User: The target is a PqqD family protein from an Acidobacteriota bacterium.

Target sequence: MQYFIRSESVVSRVIAGETLIIPVRKGVGDLASIYSLNPVATVIWQAIQQPCHKQEIVTAIEQEFAGDRQQIEHDVDSFLDEMHSAGLIAPVEPRALGVSA

Starting antibody Fv, with heavy (HC) and light (LC) chains each numbered sequentially: VH: QVQLVESGGGLVKPGGSLRLSCAASGFTFSNNPMNWVRQAPGKGLEWVGRINSKDYGYTTDHAAPVKGRFAISRDDSENTLYLQMNSLKTEDTAVYYCTTYTVSGRFIPVRDFHVWGQGTMVTVSS VL: DIQMTQSPSSLSASVGDRVTITCRAGQSTEGLYNWYQQKPGKAPKLLIYADDFLQSGVPSRFSGSGSGTDFTLTISSLQREDFATYYCQQIDEYWSFGGGTKVEIK

This is the structural model for those sequences.
Amino acid sequence: MQYFIRSESVVSRVIAGETLIIPVRKGVGDLASIYSLNPVATVIWQAIQQPCHKQEIVTAIEQEFAGDRQQIEHDVDSFLDEMHSAGLIAPVEPRALGVSA
Amino acid sequence: QVQLVESGGGLVKPGGSLRLSCAASGFTFSNNPMNWVRQAPGKGLEWVGRINSKDYGYTTDHAAPVKGRFAISRDDSENTLYLQMNSLKTEDTAVYYCTTYTVSGRFIPVRDFHVWGQGTMVTVSS
Amino acid sequence: DIQMTQSPSSLSASVGDRVTITCRAGQSTEGLYNWYQQKPGKAPKLLIYADDFLQSGVPSRFSGSGSGTDFTLTISSLQREDFATYYCQQIDEYWSFGGGTKVEIK
């Protein structure tokens, strides 16, 4: 069972209704990207303000959008994979959060 | 190559109408909010308005001086942004630019770089 | 809608000079700030985005800084190709541009 947290290496801002994720600037030559979240990804990002399990994220999406649960699970998996690969989030073990496995 | 090309500028009398187009290529147009910015001769840059992408419901916002007179629309199947200008005034005389950030990716769009067209001149004079 | 006060409106400088251009927003917001360079007859060129990120292909002599309501573009060693007009921009619900700063050869 895996929980996710936001990286401390980013901040987010809402500009004209659009959620942007902005990497904390690091050094000369850092070519960090700015990420723009679509509406579904925005709900996911908001859900992980606190450490959050994937199924809780799927439930949050189901409350906001009509859709097939299996497709929602695929979209959440893709979102989390993309965010993790970009270094914007990290998985956290339940024991590190004080939660039983 | 990423490109924006404005067209439709010209001479028009006060009170007239004109429609500008902005043709986009080299990126996924439908993913991007689009903006119009103008510049009167010898003056600074002035934002005209924005139209959001389909994901944000194609909502629009306009600067106060043009609100109610200008309308922004887009045709994603033709990769084209439009600016309909009605009730034109001499103070609307300017070069009109379309501009955006290019966006790639499906769920976590990455903003790559800012793109401007070359501009199209609109002259409002009797 | 935020008023942006850019200063100076013009300046004269020599090649090699350090140049500083400032923008002041009428109120503090969570908006983002950009800087543009514009040469006569050309579209604006983005230099700095999101307060202090350098746009790809822009020389490292350009830098952005600031917080709250005060923002600065610095050119650490002015080059011949840097004589142009510079604009600050705040992106929030609406876009707001500063009035521009013309940098001229002294």

Model: Every structure and outcome here is a prediction, and none comes from measurement.

User: How does HC R50Y + LC L32F + LC D92G fare?

Model: HC R50 rests on target A16, LC L32 sits against target R13, I15 and I22, and LC D92 grazes target I15 and A16. The candidate scores below the starting design, which remains the template. No reliable pose emerges, so the cause is unclear.

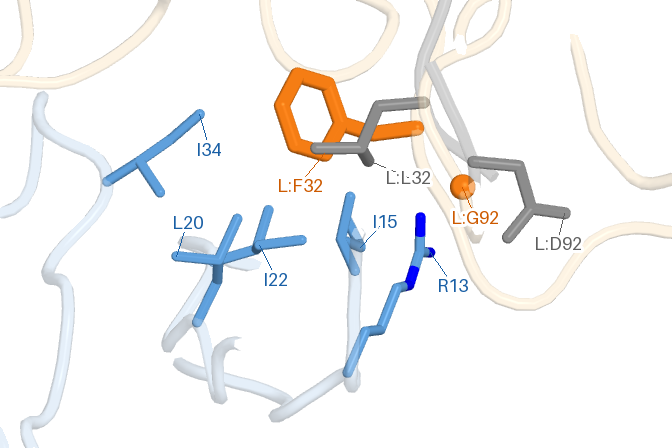
LC L32F + LC D92G near target R13, I15 and I22, with old side chains gray, new ones orange and target residues blue. The close-ups each come from a single predicted structure, whose polar contacts are dashed; only those that persist from model to model count as bonds in the text.

User: What about HC R50D + LC D52S?

Model: HC R50 contacts target A16, and LC D52 lies against target R25. Predicted binding is greatly reduced. Both edits change charge, but the complex is too uncertain to blame either.

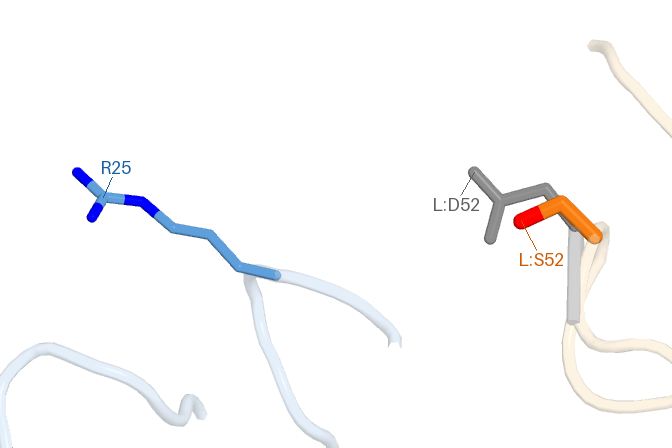
LC D52S beside target R25.

User: And LC L32R + LC D51E + LC D52S?

Model: LC L32 meets target R13, I15 and I22, LC D51 forms a salt bridge with target R13, and LC D52 touches target R25. This candidate is far inferior by the score and has no dependable pose. Arginine may suit neither the hydrophobic isoleucines nor their positively charged neighbor, though no edit is isolated.

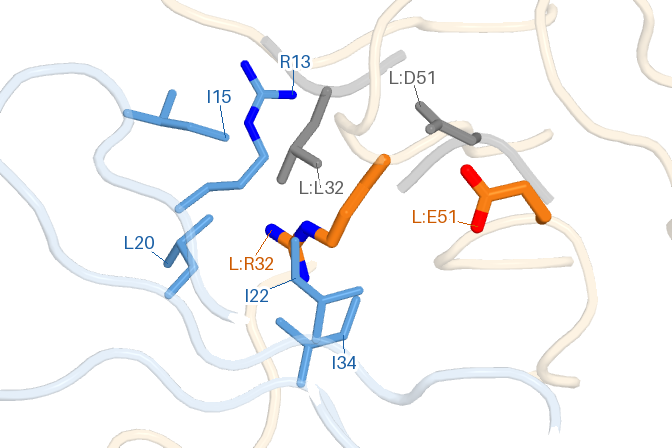
LC L32R + LC D51E with target R13, I15, I22 and I34.

User: What does HC N52K + HC P109K do?

Model: HC N52, in CDR-H2, has no lasting target contact, while HC P109, in CDR-H3, pairs backbone to backbone with target S36. Predicted binding is improved, and this becomes the template. HC K52 hydrogen bonds to the target A16 backbone, HC K109 keeps the pairing, and HC F107 gains a backbone bond with target N38. Removing proline may help the loop align with the target strand, but either edit could be responsible.

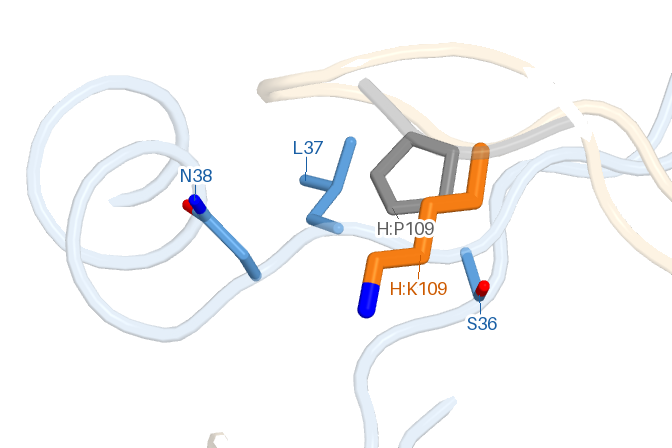
HC P109K alongside target S36, L37 and N38.

User: How about HC R50N + HC I108A + LC E30Q?

Model: HC I108 nestles among target Y35, L37, E82, M83 and L88. HC R50 now only brushes target A16, as LC E30 does target R13 and I15. Predicted binding is about unchanged, so the template stays. HC A108 hardly reaches its neighbors and HC N50 makes no stable contact, but LC Q30 gains a backbone hydrogen bond and LC D51 a salt bridge, both with target R13. These gains may offset the lost packing.

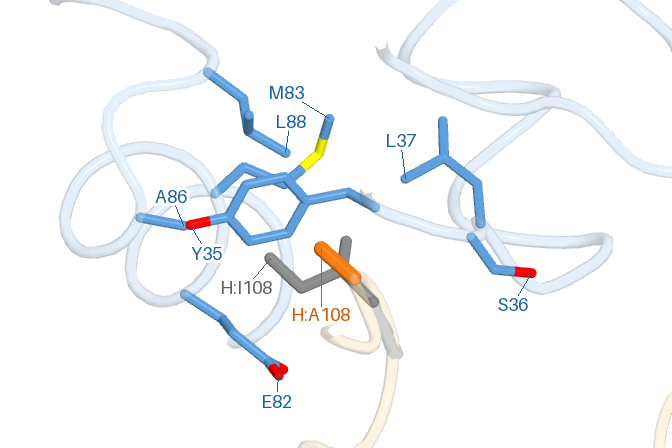
HC I108A among target Y35, L37, E82, M83 and L88.

User: What happens with HC Y101F + LC G31L + LC L32N?

Model: HC Y101 skims target E18, LC G31 skims target R13 and I15, and LC L32 leans on target I22. The candidate scores below the template. HC F101 and LC L31 find no steady partner, and LC N32 shifts to target I15. Polar asparagine may suit this hydrophobic patch poorly, or replacing glycine may strain CDR-L1.

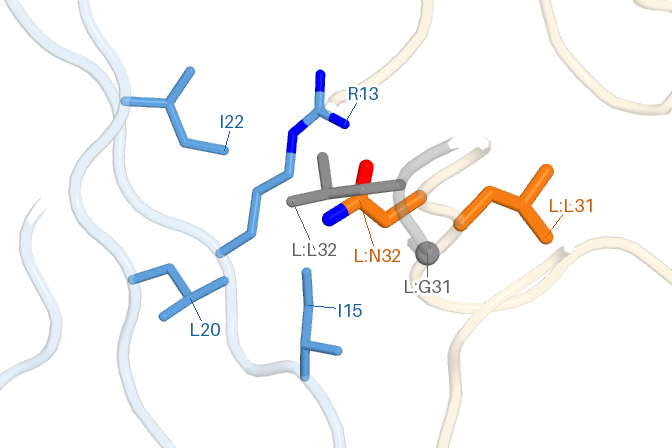
LC L32N + LC G31L near target R13, I15 and I22.

User: And HC R106Y + LC E30W + LC F53D?

Model: HC R106 lightly touches target N38, D75 and E82, LC E30 grazes target R13 and I15, and LC F53 covers target I22, P23 and K26. These edits are expected to reduce affinity. HC Y106 gains a backbone hydrogen bond with target N38 and LC W30 lies against target R13, but LC D53 merely brushes target A32. Losing the aromatic cover plausibly outweighs the gains.

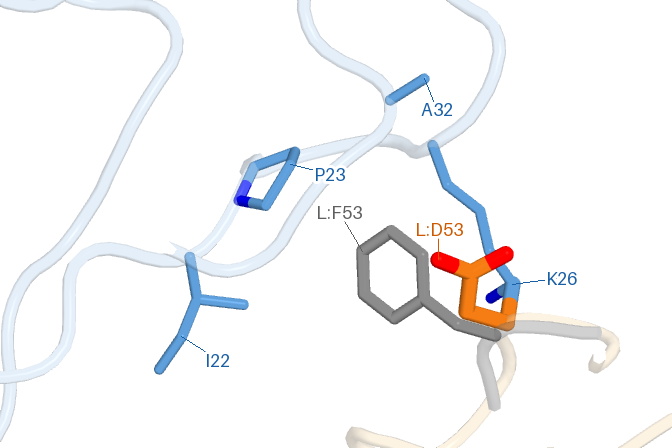
LC F53D with target I22, P23, K26 and A32.

User: What comes of HC R50N + LC G31L?

Model: Both original contacts are faint, HC R50 with target A16 and LC G31 with target R13 and I15. The pair is inferior by the score. Neither new residue engages the target steadily. HC R50N has appeared in a neutral candidate and LC G31L only in losing ones, which suggests that CDR-L1 needs glycine's small size or flexibility.

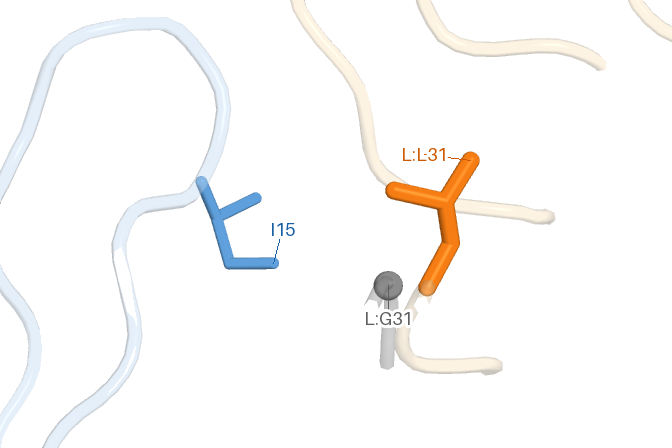
LC G31L beside target I15.

User: What does HC R111I do alone?

Model: HC R111 rests on target L20 and pairs with the target I34 backbone. Predicted binding is essentially unchanged, and the edit is not kept. Isoleucine preserves the pairing and contacts target I34 and S36, so the backbone seems to matter more here than the positive charge.

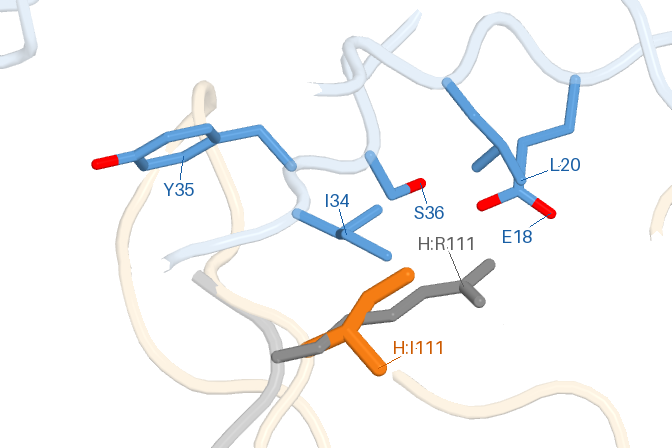
HC R111I near target L20, I34 and S36.

User: How does HC D55F + HC Y56F + LC L32I compare?

Model: HC D55 touches target P39, while HC Y56 sits against target E18 and P39 and hydrogen bonds to the target L37 backbone. LC L32 contacts target I22. The candidate scores far below the template, without a trustworthy pose. Phenylalanine lacks tyrosine's hydroxyl, so a lost hydrogen bond is one possible cause, though the other edits may contribute.

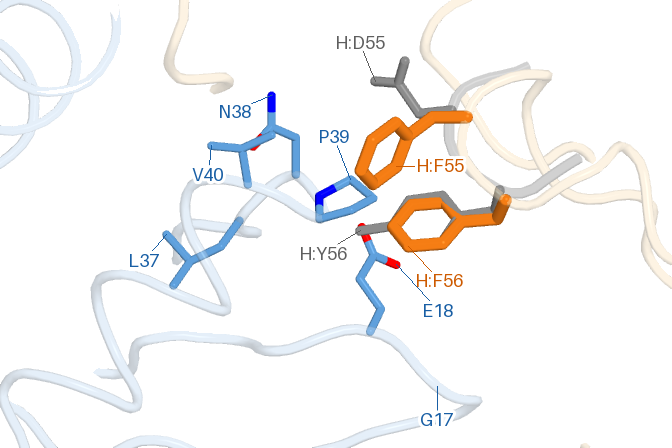
HC Y56F + HC D55F, overlaid on the template's pose, with target E18, L37 and P39.

User: And HC F107S + LC D52N?

Model: HC F107 lies against target S78, F79 and E82 and pairs with the target N38 backbone. LC D52 forms a salt bridge with target K26. The candidate scores about level with the template, which stays. HC S107 retains the pairing and the target F79 contact and adds a hydrogen bond to target N38, perhaps compensating for its smaller surface. LC N52 only grazes target K26.

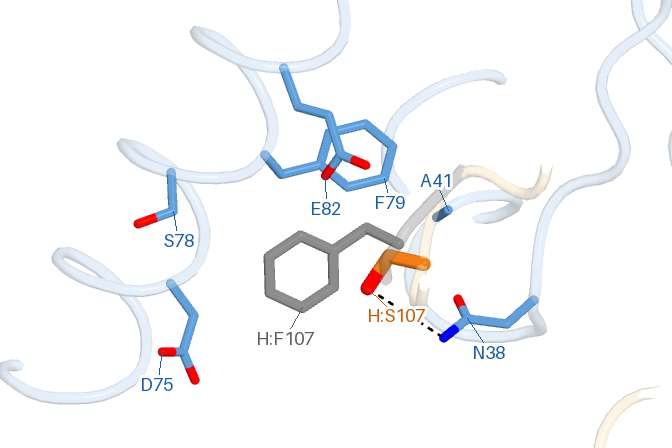
HC F107S among target N38, S78, F79 and E82.

User: What about HC K52N + HC Y56K + HC F107L?

Model: HC K52, HC Y56 and HC F107 hydrogen bond to the backbones of target A16, L37 and N38, respectively. Predicted binding is reduced. All three bonds disappear, although HC K56 contacts target G17 and E18, and HC L107 still meets target S78, F79 and E82. The missing bonds likely contribute, but their shares cannot be separated.

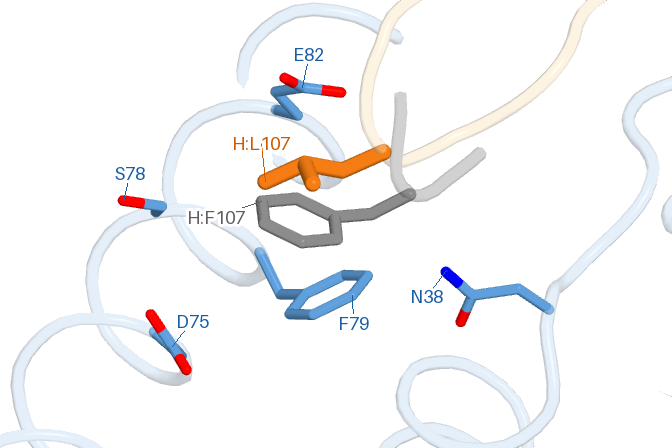
HC F107L with target N38, S78, F79 and E82.

User: How does HC R50P + HC R106Y + HC K109D do?

Model: HC R50 brushes target A16, HC R106 brushes target N38, D75 and E82, and HC K109 pairs with target S36. By the score, this candidate is inferior. HC D109 keeps the pairing, HC Y106 makes only glancing contact, and HC P50 has no stable partner. LC L32 loses its packing against target I22, as does LC F53 against target K26. Proline or the charge reversal might shift the antibody's seating.

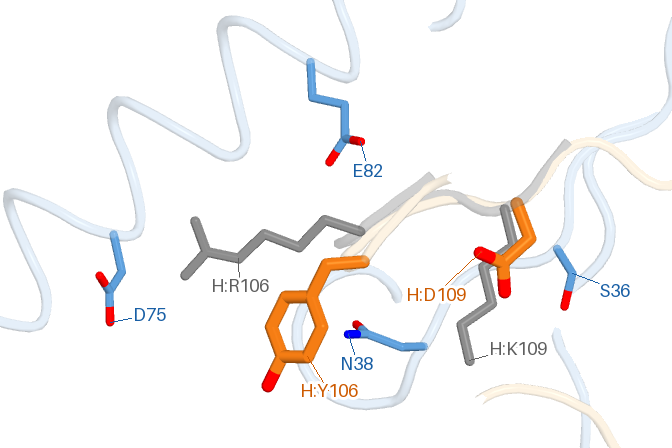
HC K109D + HC R106Y near target S36, N38 and E82.

User: And LC D52Q by itself?

Model: LC D52, in CDR-L2, makes the salt bridge with target K26. Predicted binding stays about the same, and the template is retained. Glutamine scarcely reaches that lysine, suggesting that the bridge contributes little.

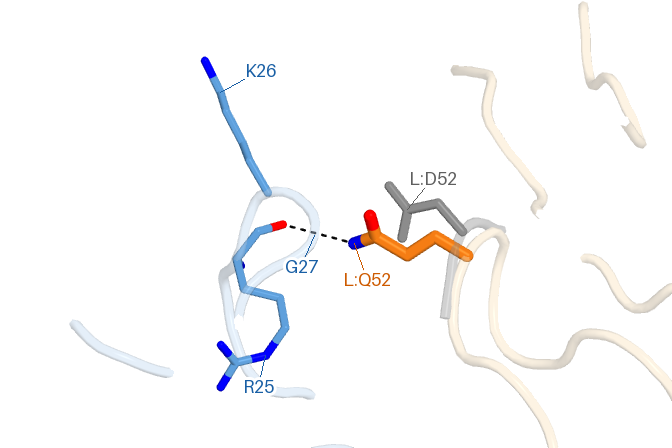
LC D52Q beside target R25, K26 and G27.

User: What does HC V110K do?

Model: HC V110, in CDR-H3, rests against target Y35. The candidate scores above the template and replaces it. Lysine contacts both target Y35 and S33, probably because its long hydrocarbon stem can follow the ring while reaching farther. Elsewhere, LC F53 moves from target K26 to R25, and HC I108 loses a backbone hydrogen bond with target E82.

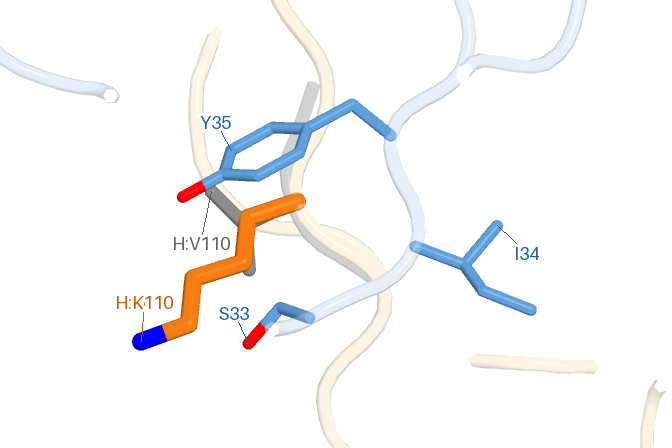
HC V110K alongside target S33, I34 and Y35.

User: What about HC K52A + HC R106N + HC R111E?

Model: HC K52 bonds to the target A16 backbone, HC R106 grazes target N38, and HC R111 contacts target L20 and pairs with target I34. The combination is expected to enhance affinity and becomes the template. HC A52 gives up its contact, HC N106 gains a backbone hydrogen bond with target N38, and HC E111 stays paired with target I34. HC F107 now also reaches target V40, A41 and I44. That wider hydrophobic contact may explain the gain, though no single edit can be credited.

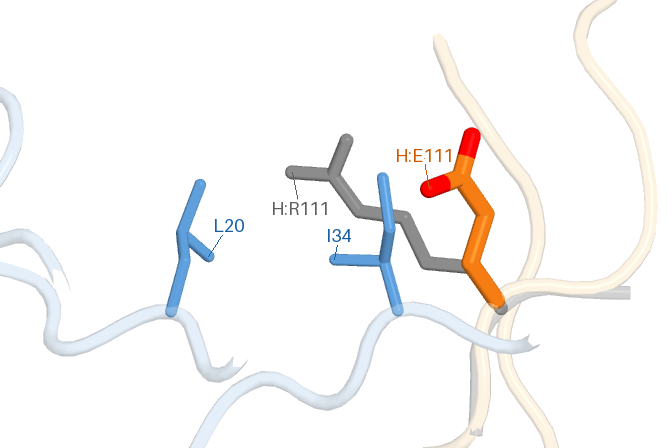
HC R111E with target L20 and I34.

User: Which design is best overall?

Model: It carries HC N52A + HC R106N + HC P109K + HC V110K + HC R111E with the original LC, and it scores far above the start.

Final sequence: VH: QVQLVESGGGLVKPGGSLRLSCAASGFTFSNNPMNWVRQAPGKGLEWVGRIASKDYGYTTDHAAPVKGRFAISRDDSENTLYLQMNSLKTEDTAVYYCTTYTVSGNFIKKEDFHVWGQGTMVTVSS VL: DIQMTQSPSSLSASVGDRVTITCRAGQSTEGLYNWYQQKPGKAPKLLIYADDFLQSGVPSRFSGSGSGTDFTLTISSLQREDFATYYCQQIDEYWSFGGGTKVEIK

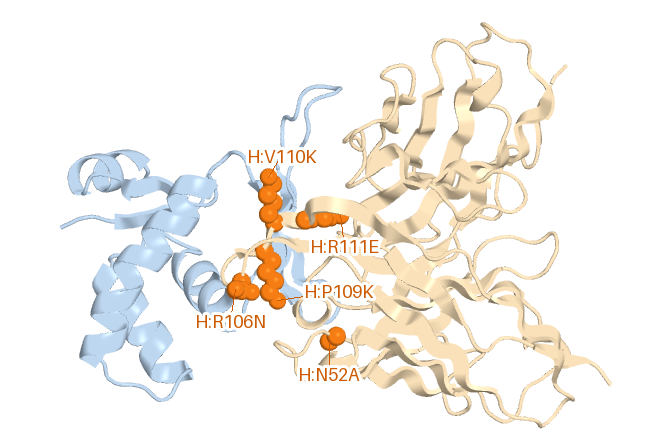
The final complex, with the target pale blue, the binder pale orange and side chains that differ from the start as orange spheres.

User: What does this target want from a binder?

Model: The predictions favor a CDR-H3 running along the target's strand, with the backbones of HC 107, 109 and 111 bonded to target N38, S36 and I34. They favor lysine at HC 110, over target S33 and Y35, the only gain traced to one edit. Lysine at HC 109 and asparagine at HC 106 accompany gains, while HC 111 accepts varied side chains. Hydrophobic HC F107 and HC I108 cover the target's helical surface, although smaller residues are tolerated in combinations that add polar contacts.

Around that core, the predictions favor tyrosine at HC 56 for its bond to target L37, glycine at LC 31, and hydrophobic LC L32 and LC F53 against target I15, I22 and P23. Candidates that replace any of these score lower, so such edits are best avoided, though that evidence comes entirely from combined edits. The charge at LC 52 appears dispensable.